# Tracing mutations in a nanobody against a Streptomyces secreted protein

The target is a secreted protein from Streptomyces leeuwenhoekii, possibly represented here by a single domain. The binder is a 124-residue nanobody.

Target sequence: MKTRKIGAALTVALAALAYAGAPAAADGHVQRFDGSARVTFYSTGEKLKVCDGRKDGHSAVGRLYRSDTGKTYSVWRRAGVGCSTFNYSMPEGTDVKYRACLGNWNNKTYWGCSVRVDDEA

Starting nanobody: QVKLEESGGGSVQTGGSLRLTCAASGRLSSDVDMGWFRQAPGKEREFVSGINMNTGRTGYADSVKGRFTISRDNAKNTVDLQMNSLKPEDTAIYYCAAVEYRRDGDDYYPYDYWGQGTQVTVSS

Modelled complex:
Amino acid sequence: MKTRKIGAALTVALAALAYAGAPAAADGHVQRFDGSARVTFYSTGEKLKVCDGRKDGHSAVGRLYRSDTGKTYSVWRRAGVGCSTFNYSMPEGTDVKYRACLGNWNNKTYWGCSVRVDDEA
Amino acid sequence: QVKLEESGGGSVQTGGSLRLTCAASGRLSSDVDMGWFRQAPGKEREFVSGINMNTGRTGYADSVKGRFTISRDNAKNTVDLQMNSLKPEDTAIYYCAAVEYRRDGDDYYPYDYWGQGTQVTVSS
């Protein structure tokens, strides 16, 4: 899947004055199909929210690729059910790709990843 | 090589029902998630529902909880989405998706598969 959060033509036409500086980057969201791990990317402030949706003994892990470094990072929610938000510093226009996965913090492994979402910081 | 094919789309009146089927051809690994996304005109593609093919564990977007039910048939490698109490805002192209996990030694690689989509139209 390739998802871009650029506003549609309909929203531009309806609120042209309100969208004069049209958002080039938008929020994105992806989750495991069963909701056990969820990731939201906020282009404003370059934040990644990682949510654990179930008490299943596993951590929720965001896997975040950043084009400015060329690397993929593991972003862990370790504190059980609930969400953690992580702030990043990256250049505007950085391509990001992310998935929501399960993981085991003790050995730093991940599996069960969601589909990938492509976005822009 | 996995291919996903959607069927069951069409037009219904508000309050009606449709059943979508996604059939996977080819061999999936033992731990595979399958499910549905949708994209309405002028909107971002969004998650609808999914199921783990081994465990049967399900998930639903809040907007469809209580109205949609996902189910699997492992013998046929299919996933069905029963959509009840349909509303005009459910109008969208519905895409089947799967995530297959492949290991090569200690390495782990998720692979995404997408269907071509099937149109669902709900008239008022």

The site consists of loops and strands, including target residues Gln31 to Gly35, Arg54, Arg99 and Gly112 to Arg116. Residues are numbered sequentially along each chain, not by an antibody scheme. All structures, and all judgments of whether binding rises, falls or holds, are computed rather than measured. Each trial mutates the baseline, the best design so far.

## Trial 1: D33S and G50N

Binder Asp33, in CDR1, forms a salt bridge with target Arg32 and rests on target Phe33, which Gly50 in CDR2 grazes. In the D33S/G50N variant, the predicted hold on the target is weaker. No reliable pose emerges. Lost charge pairing or crowding near Phe33 could be responsible.

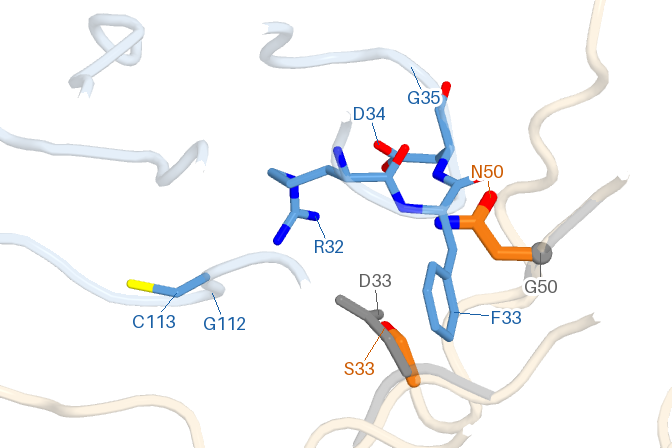
D33S and G50N near target Arg32 and Phe33, with old side chains gray, new ones orange and target residues blue. In every panel, a dashed line is a polar contact in that particular model; the discussion ignores those that don't recur across predictions.

## Trial 2: R57D

Binder Arg57, in CDR2, lies against target Asp34 and Arg54, close to the latter's like charge. With R57D, predicted affinity worsens. The variant has no dependable pose, but repulsion from Asp34 may outweigh any attraction to Arg54.

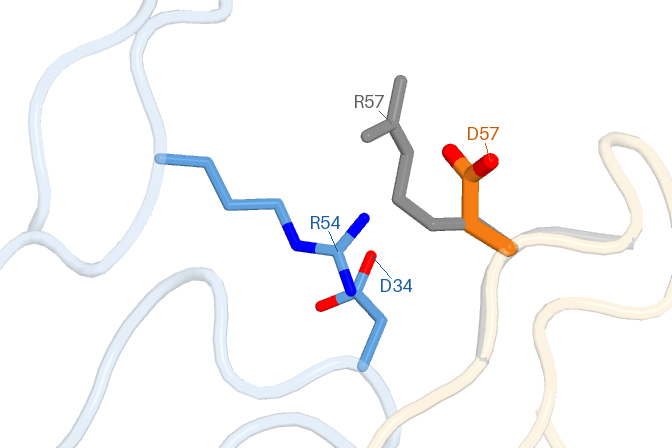
R57D beside target Asp34 and Arg54.

## Trial 3: G59N, D107P and P110S

Binder Gly59, in CDR2, shares a backbone hydrogen bond with target Phe33. In CDR3, Asp107 has no steady partner, and Pro110 rests on target Arg99 and Cys113. In the model, G59N/D107P/P110S appears to boost binding greatly, and it becomes the baseline.

Asn59 hydrogen-bonds to the Phe33 backbone and meets target Asp34 and Gly35. Ser110 bonds to the Cys113 backbone, and Pro107 brushes target Tyr110. The pose shifts, giving binder Asp33 bonds to the target backbone but costing binder Asp112 its salt bridge with Arg99. Polar side chains may suit this exposed backbone, though no single mutation can be credited.

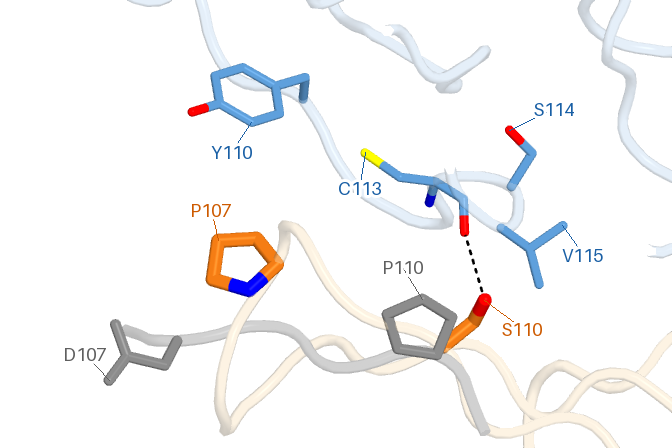
P110S and D107P near target Tyr110 and Cys113.

## Trial 4: Y101R

Binder Tyr101, in CDR3, packs against target Arg32, Gly112 and Cys113. Introducing Y101R sharply lowers predicted affinity. No convincing pose remains. Arginine plausibly fails to replace the flat ring, and may also repel Arg32.

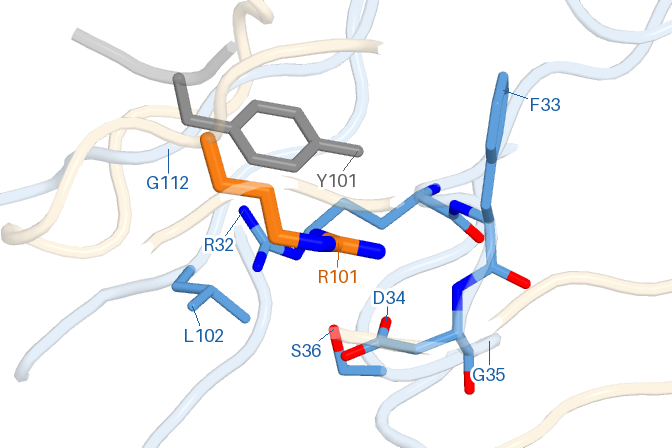
Y101R near target Arg32 and Gly112.

## Trial 5: Y101F

This mutation removes only the hydroxyl from the same tyrosine. Under Y101F, computed affinity holds about steady, and the baseline keeps tyrosine. Phe101 meets the same three target residues, while a shift in pose restores the salt bridge from binder Asp33 to target Arg32. The ring appears to matter more than its hydroxyl.

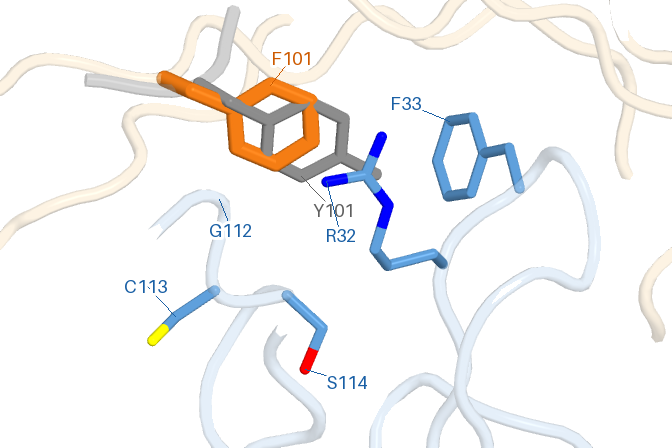
Y101F beside target Arg32, Gly112 and Cys113.

## Trial 6: Y101L, P107S and Y108R

Besides Tyr101, this trial changes binder Pro107, which brushes target Tyr110, and Tyr108, which packs on that residue and bonds through its backbone to target Arg99. The variant is predicted to be strongly affinity-lowering. In a different pose, Leu101 only grazes target Gly112, Ser107 has no steady contact, and Arg108 lies on target Trp111. Losing two aromatic rings is a plausible cause.

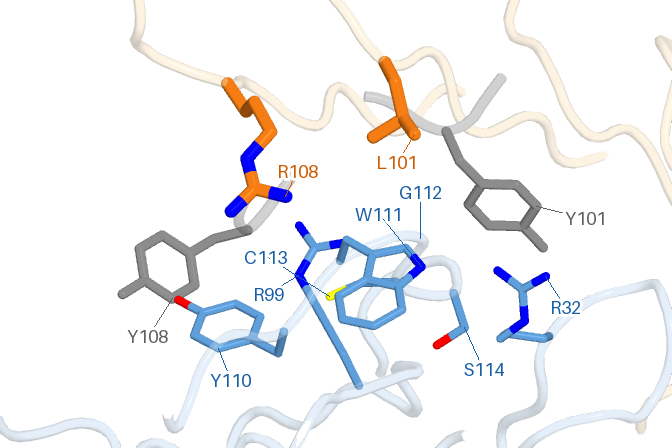
Y101L and Y108R near target Gly112, Tyr110 and Trp111.

## Trial 7: Y101I

Isoleucine replaces the binder ring that covers target Arg32, Gly112 and Cys113. In this variant, the modelled hold on the target is far weaker. No trustworthy pose is found. Set beside phenylalanine, the result suggests that hydrophobicity is insufficient without a flat aromatic shape.

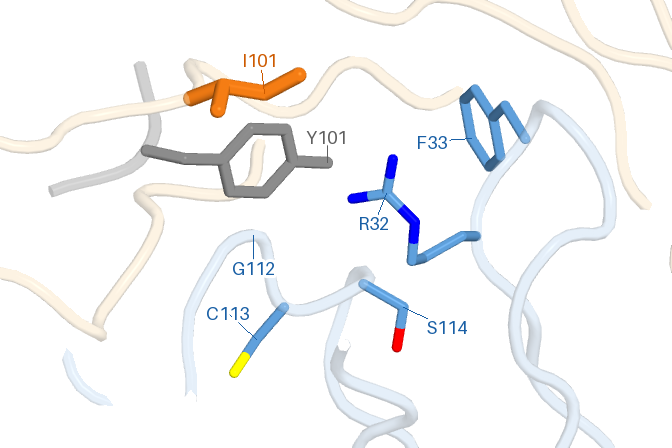
Y101I near target Arg32, Gly112 and Cys113.

## Trial 8: Y101H and S110Y

Binder Tyr101 changes together with Ser110, which bonds to the backbone of target Cys113. Predicted affinity worsens greatly. The pose is uncertain. The smaller, more polar histidine may substitute poorly for tyrosine, but the two mutations cannot be separated here.

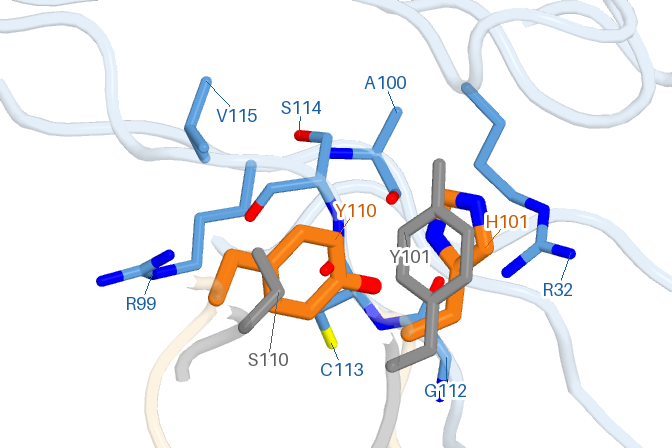
S110Y and Y101H near target Arg32, Arg99 and Cys113.

## Trial 9: M34V and G50A

Binder Met34, in CDR1, lightly touches target Phe33, and Gly50 grazes target Phe33 and Asp34. Computationally, M34V/G50A appears to compromise binding severely. No pose is well supported, and such faint contacts do not explain the loss. Altered packing within the nanobody is one possibility.

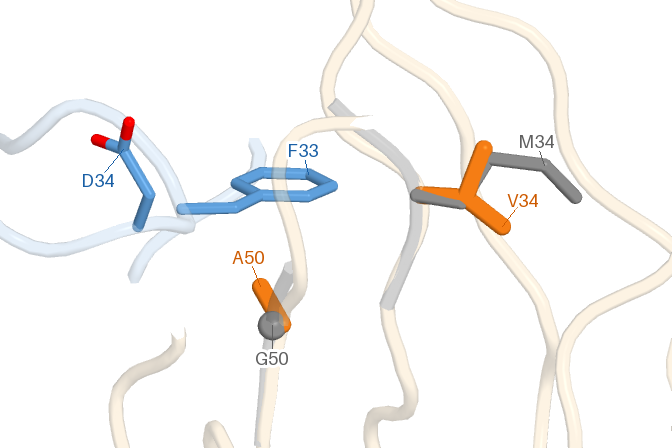
G50A and M34V near target Phe33 and Asp34.

## Trial 10: R102H

Binder Arg102, in CDR3, makes glancing contact with target Gly112. Introducing R102H keeps predicted affinity about the same, and the baseline stands. The pose shifts and His102 skims target Trp111 and Gly112, consistent with a peripheral position.

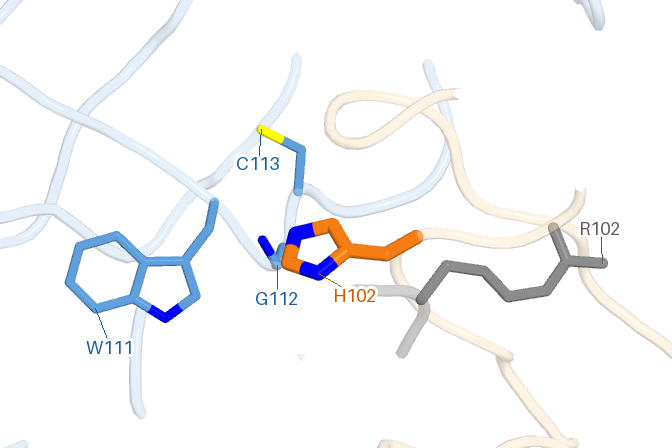
R102H beside target Trp111 and Gly112.

## Trial 11: D33E, Y109F and S110G

Binder Asp33 bonds to the backbone of target Phe33 and Asp34, Tyr109 rests on target Arg99, and Ser110 bonds to the Cys113 backbone. Under these three mutations, computed affinity goes down steeply. No credible pose results. Glycine removes a bonding hydroxyl and glutamate may overreach, but the cause remains unresolved.

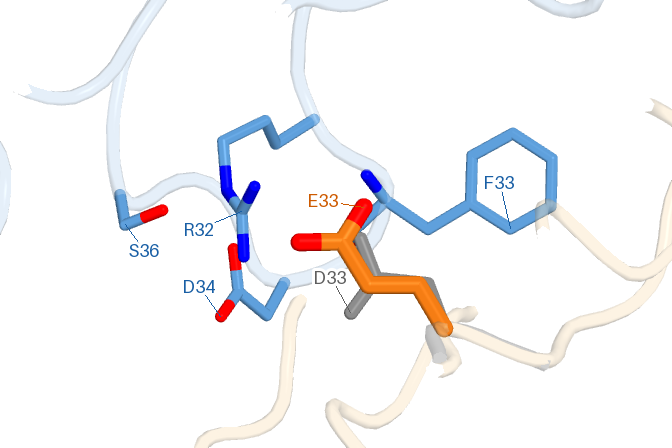
D33E near target Arg32, Phe33 and Asp34.

## Trial 12: N52L

Binder Asn52, in CDR2, lies against target Asp34. Variant N52L is predicted to be affinity-enhancing and becomes the baseline.

Leu52 packs on both Asp34 and target Phe33, probably giving the aromatic ring a better nonpolar neighbor. As the pose shifts, binder Phe47 reaches target Gln31 and Arg57 forms a salt bridge with Asp34. Binder Asp33 loses its bonds to the target backbone but also escapes Asp34's like charge.

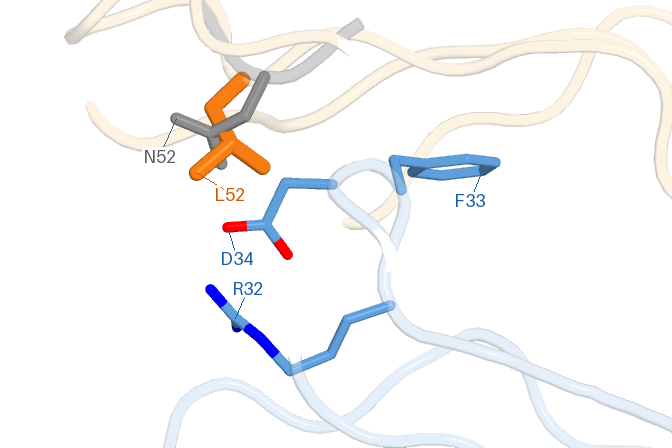
N52L beside target Phe33 and Asp34.

## Trial 13: G35W and Y111T

Binder Gly35, in CDR1, just reaches target Phe33, while Tyr111 in CDR3 has no steady contact. In the G35W/Y111T variant, the expected hold on the target is much weaker. No reliable pose emerges. Tryptophan may fill space that Phe33 needs, although Y111T could also disturb the loop.

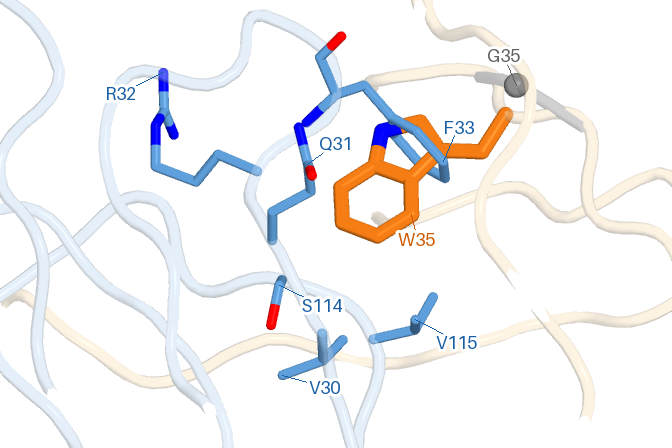
G35W near target Phe33 and Val115.

## Trial 14: Y108D and S110Y

In the current baseline, binder Tyr108 only brushes target Tyr110, and binder Ser110 hydrogen-bonds to target Arg99. With Y108D/S110Y, predicted affinity improves, and both mutations are carried forward.

Asp108 forms a salt bridge with target Arg63 and a hydrogen bond with target Tyr110. Binder Tyr110 packs on Arg99 and Cys113, bonds to the Gly112 backbone, and bonds through its own backbone to Arg99. The pose shifts, bringing binder Val99 onto target Phe33 while Tyr101 releases Gly112 and Cys113. The new tyrosine seems to take over that surface, though its contribution cannot be separated from the salt bridge. S110Y also appeared in trial 8, so a mutation's fate can depend on its companions.

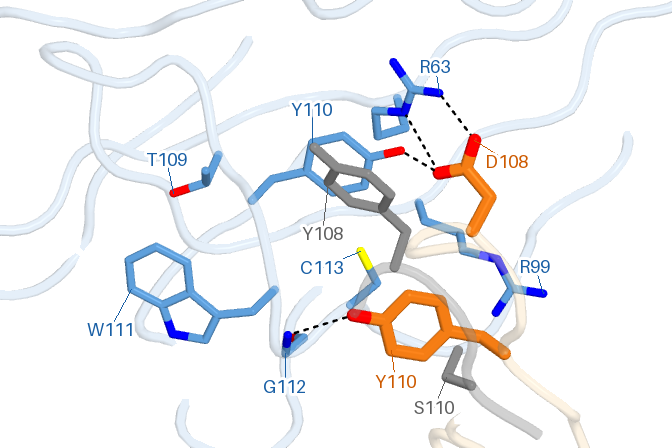
S110Y and Y108D near target Arg63, Arg99, Tyr110 and Gly112.

## Trial 15: Y101R and Y109D

Neither binder Tyr101 nor Tyr109 now contacts the target steadily. In the model, Y101R/Y109D appears to compromise binding heavily. The replacements make no steady contacts either, but the pose shifts, separating binder Asn59 from target Gly35 and Val99 from target Phe33. Direct contacts explain little here, and the tyrosines may instead support the shape of CDR3.

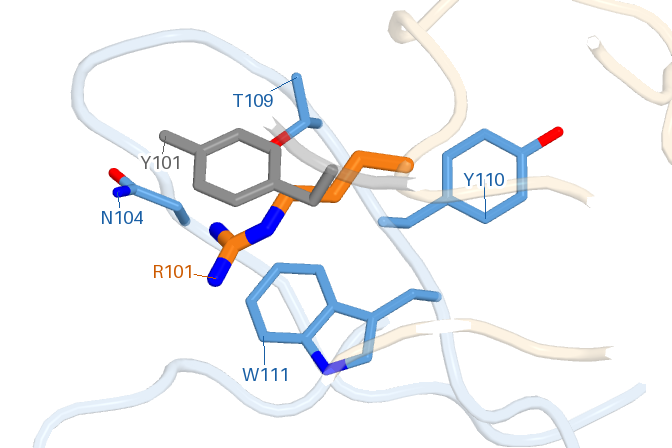
Y101R with target Tyr110 and Trp111.

## Trial 16: Y101R, R102D and Y110S

Binder Tyr101 and Arg102 lack steady partners, whereas binder Tyr110 engages target Arg99, Gly112 and Cys113. Introducing the three mutations greatly lowers predicted affinity. Arg101 and Asp102 find no steady partners, Ser110 keeps only the backbone bond to Arg99, and binder Val99 leaves target Val115. Lost ring packing may contribute, but Y101R accompanies large losses elsewhere too.

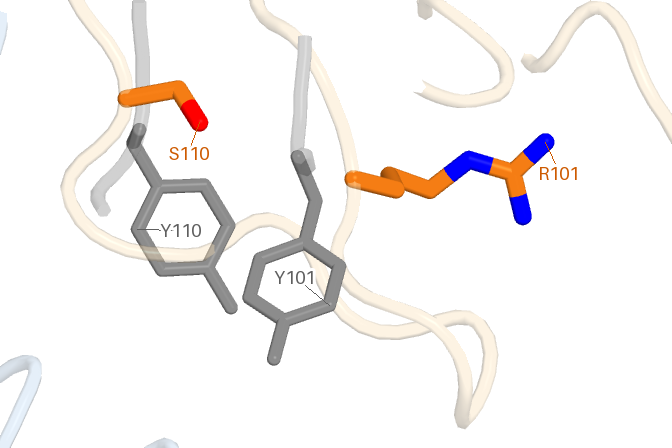
Y110S and Y101R, with no target residue close enough to be drawn.

## Trial 17: G50M and Y110F

Binder Gly50 grazes target Phe33, and binder Tyr110 packs on target Arg99 and Cys113 while bonding to the Gly112 backbone. Under G50M/Y110F, computed affinity goes down sharply. The pose is unresolved. Methionine may crowd Phe33, and phenylalanine lacks a hydroxyl for hydrogen bonding, so either could be responsible.

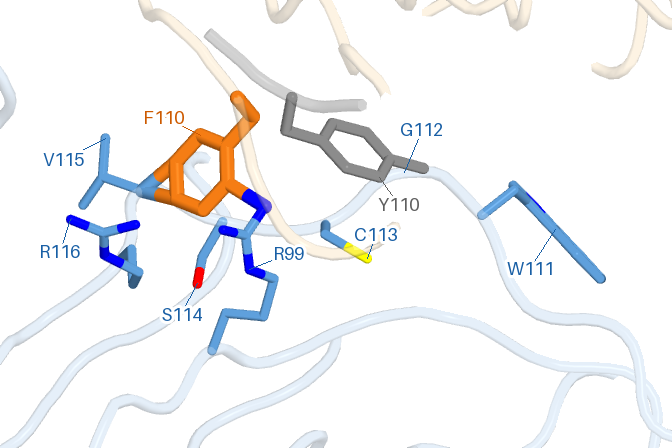
Y110F near target Arg99, Gly112 and Cys113.

## The resulting design

The best design comes from trial 14 and carries N52L, G59N, D107P, Y108D and P110Y relative to the start. It is predicted to bind far better than the starting nanobody, with a confidently modelled interface.

Final nanobody: QVKLEESGGGSVQTGGSLRLTCAASGRLSSDVDMGWFRQAPGKEREFVSGILMNTGRTNYADSVKGRFTISRDNAKNTVDLQMNSLKPEDTAIYYCAAVEYRRDGDPDYYYDYWGQGTQVTVSS

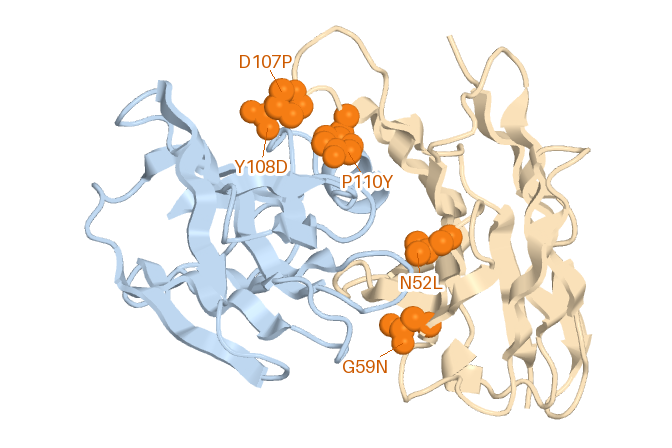
The final complex, with the target pale blue, the binder pale orange and side chains that differ from the start as orange spheres.

## What the target asks of a binder

The predictions favor a largely nonpolar surround for target Phe33, supplied by binder Leu52, Val99 and the framework residues Phe37 and Phe47. Beside it, they favor Arg57 paired with target Asp34, and a design with Asn59 against Asp34 and Gly35.

On the other side of the site, the favored design places acids against target arginines, pairing binder Asp108 with Arg63 and Asp112 with Arg99. Binder Tyr110 provides both packing and hydrogen bonding around target Arg99, Gly112 and Cys113, while Val99 and Trp114 cover target Val115.

The predictions also favor keeping tyrosine at binder position 101 even without steady target contact, with phenylalanine the only tolerated substitute tried, in an earlier pose. They argue against arginine or aliphatic residues there, and against aspartate at 57. Enlarging binder Gly35 or Gly50 also looks risky, although those changes were tested only alongside others.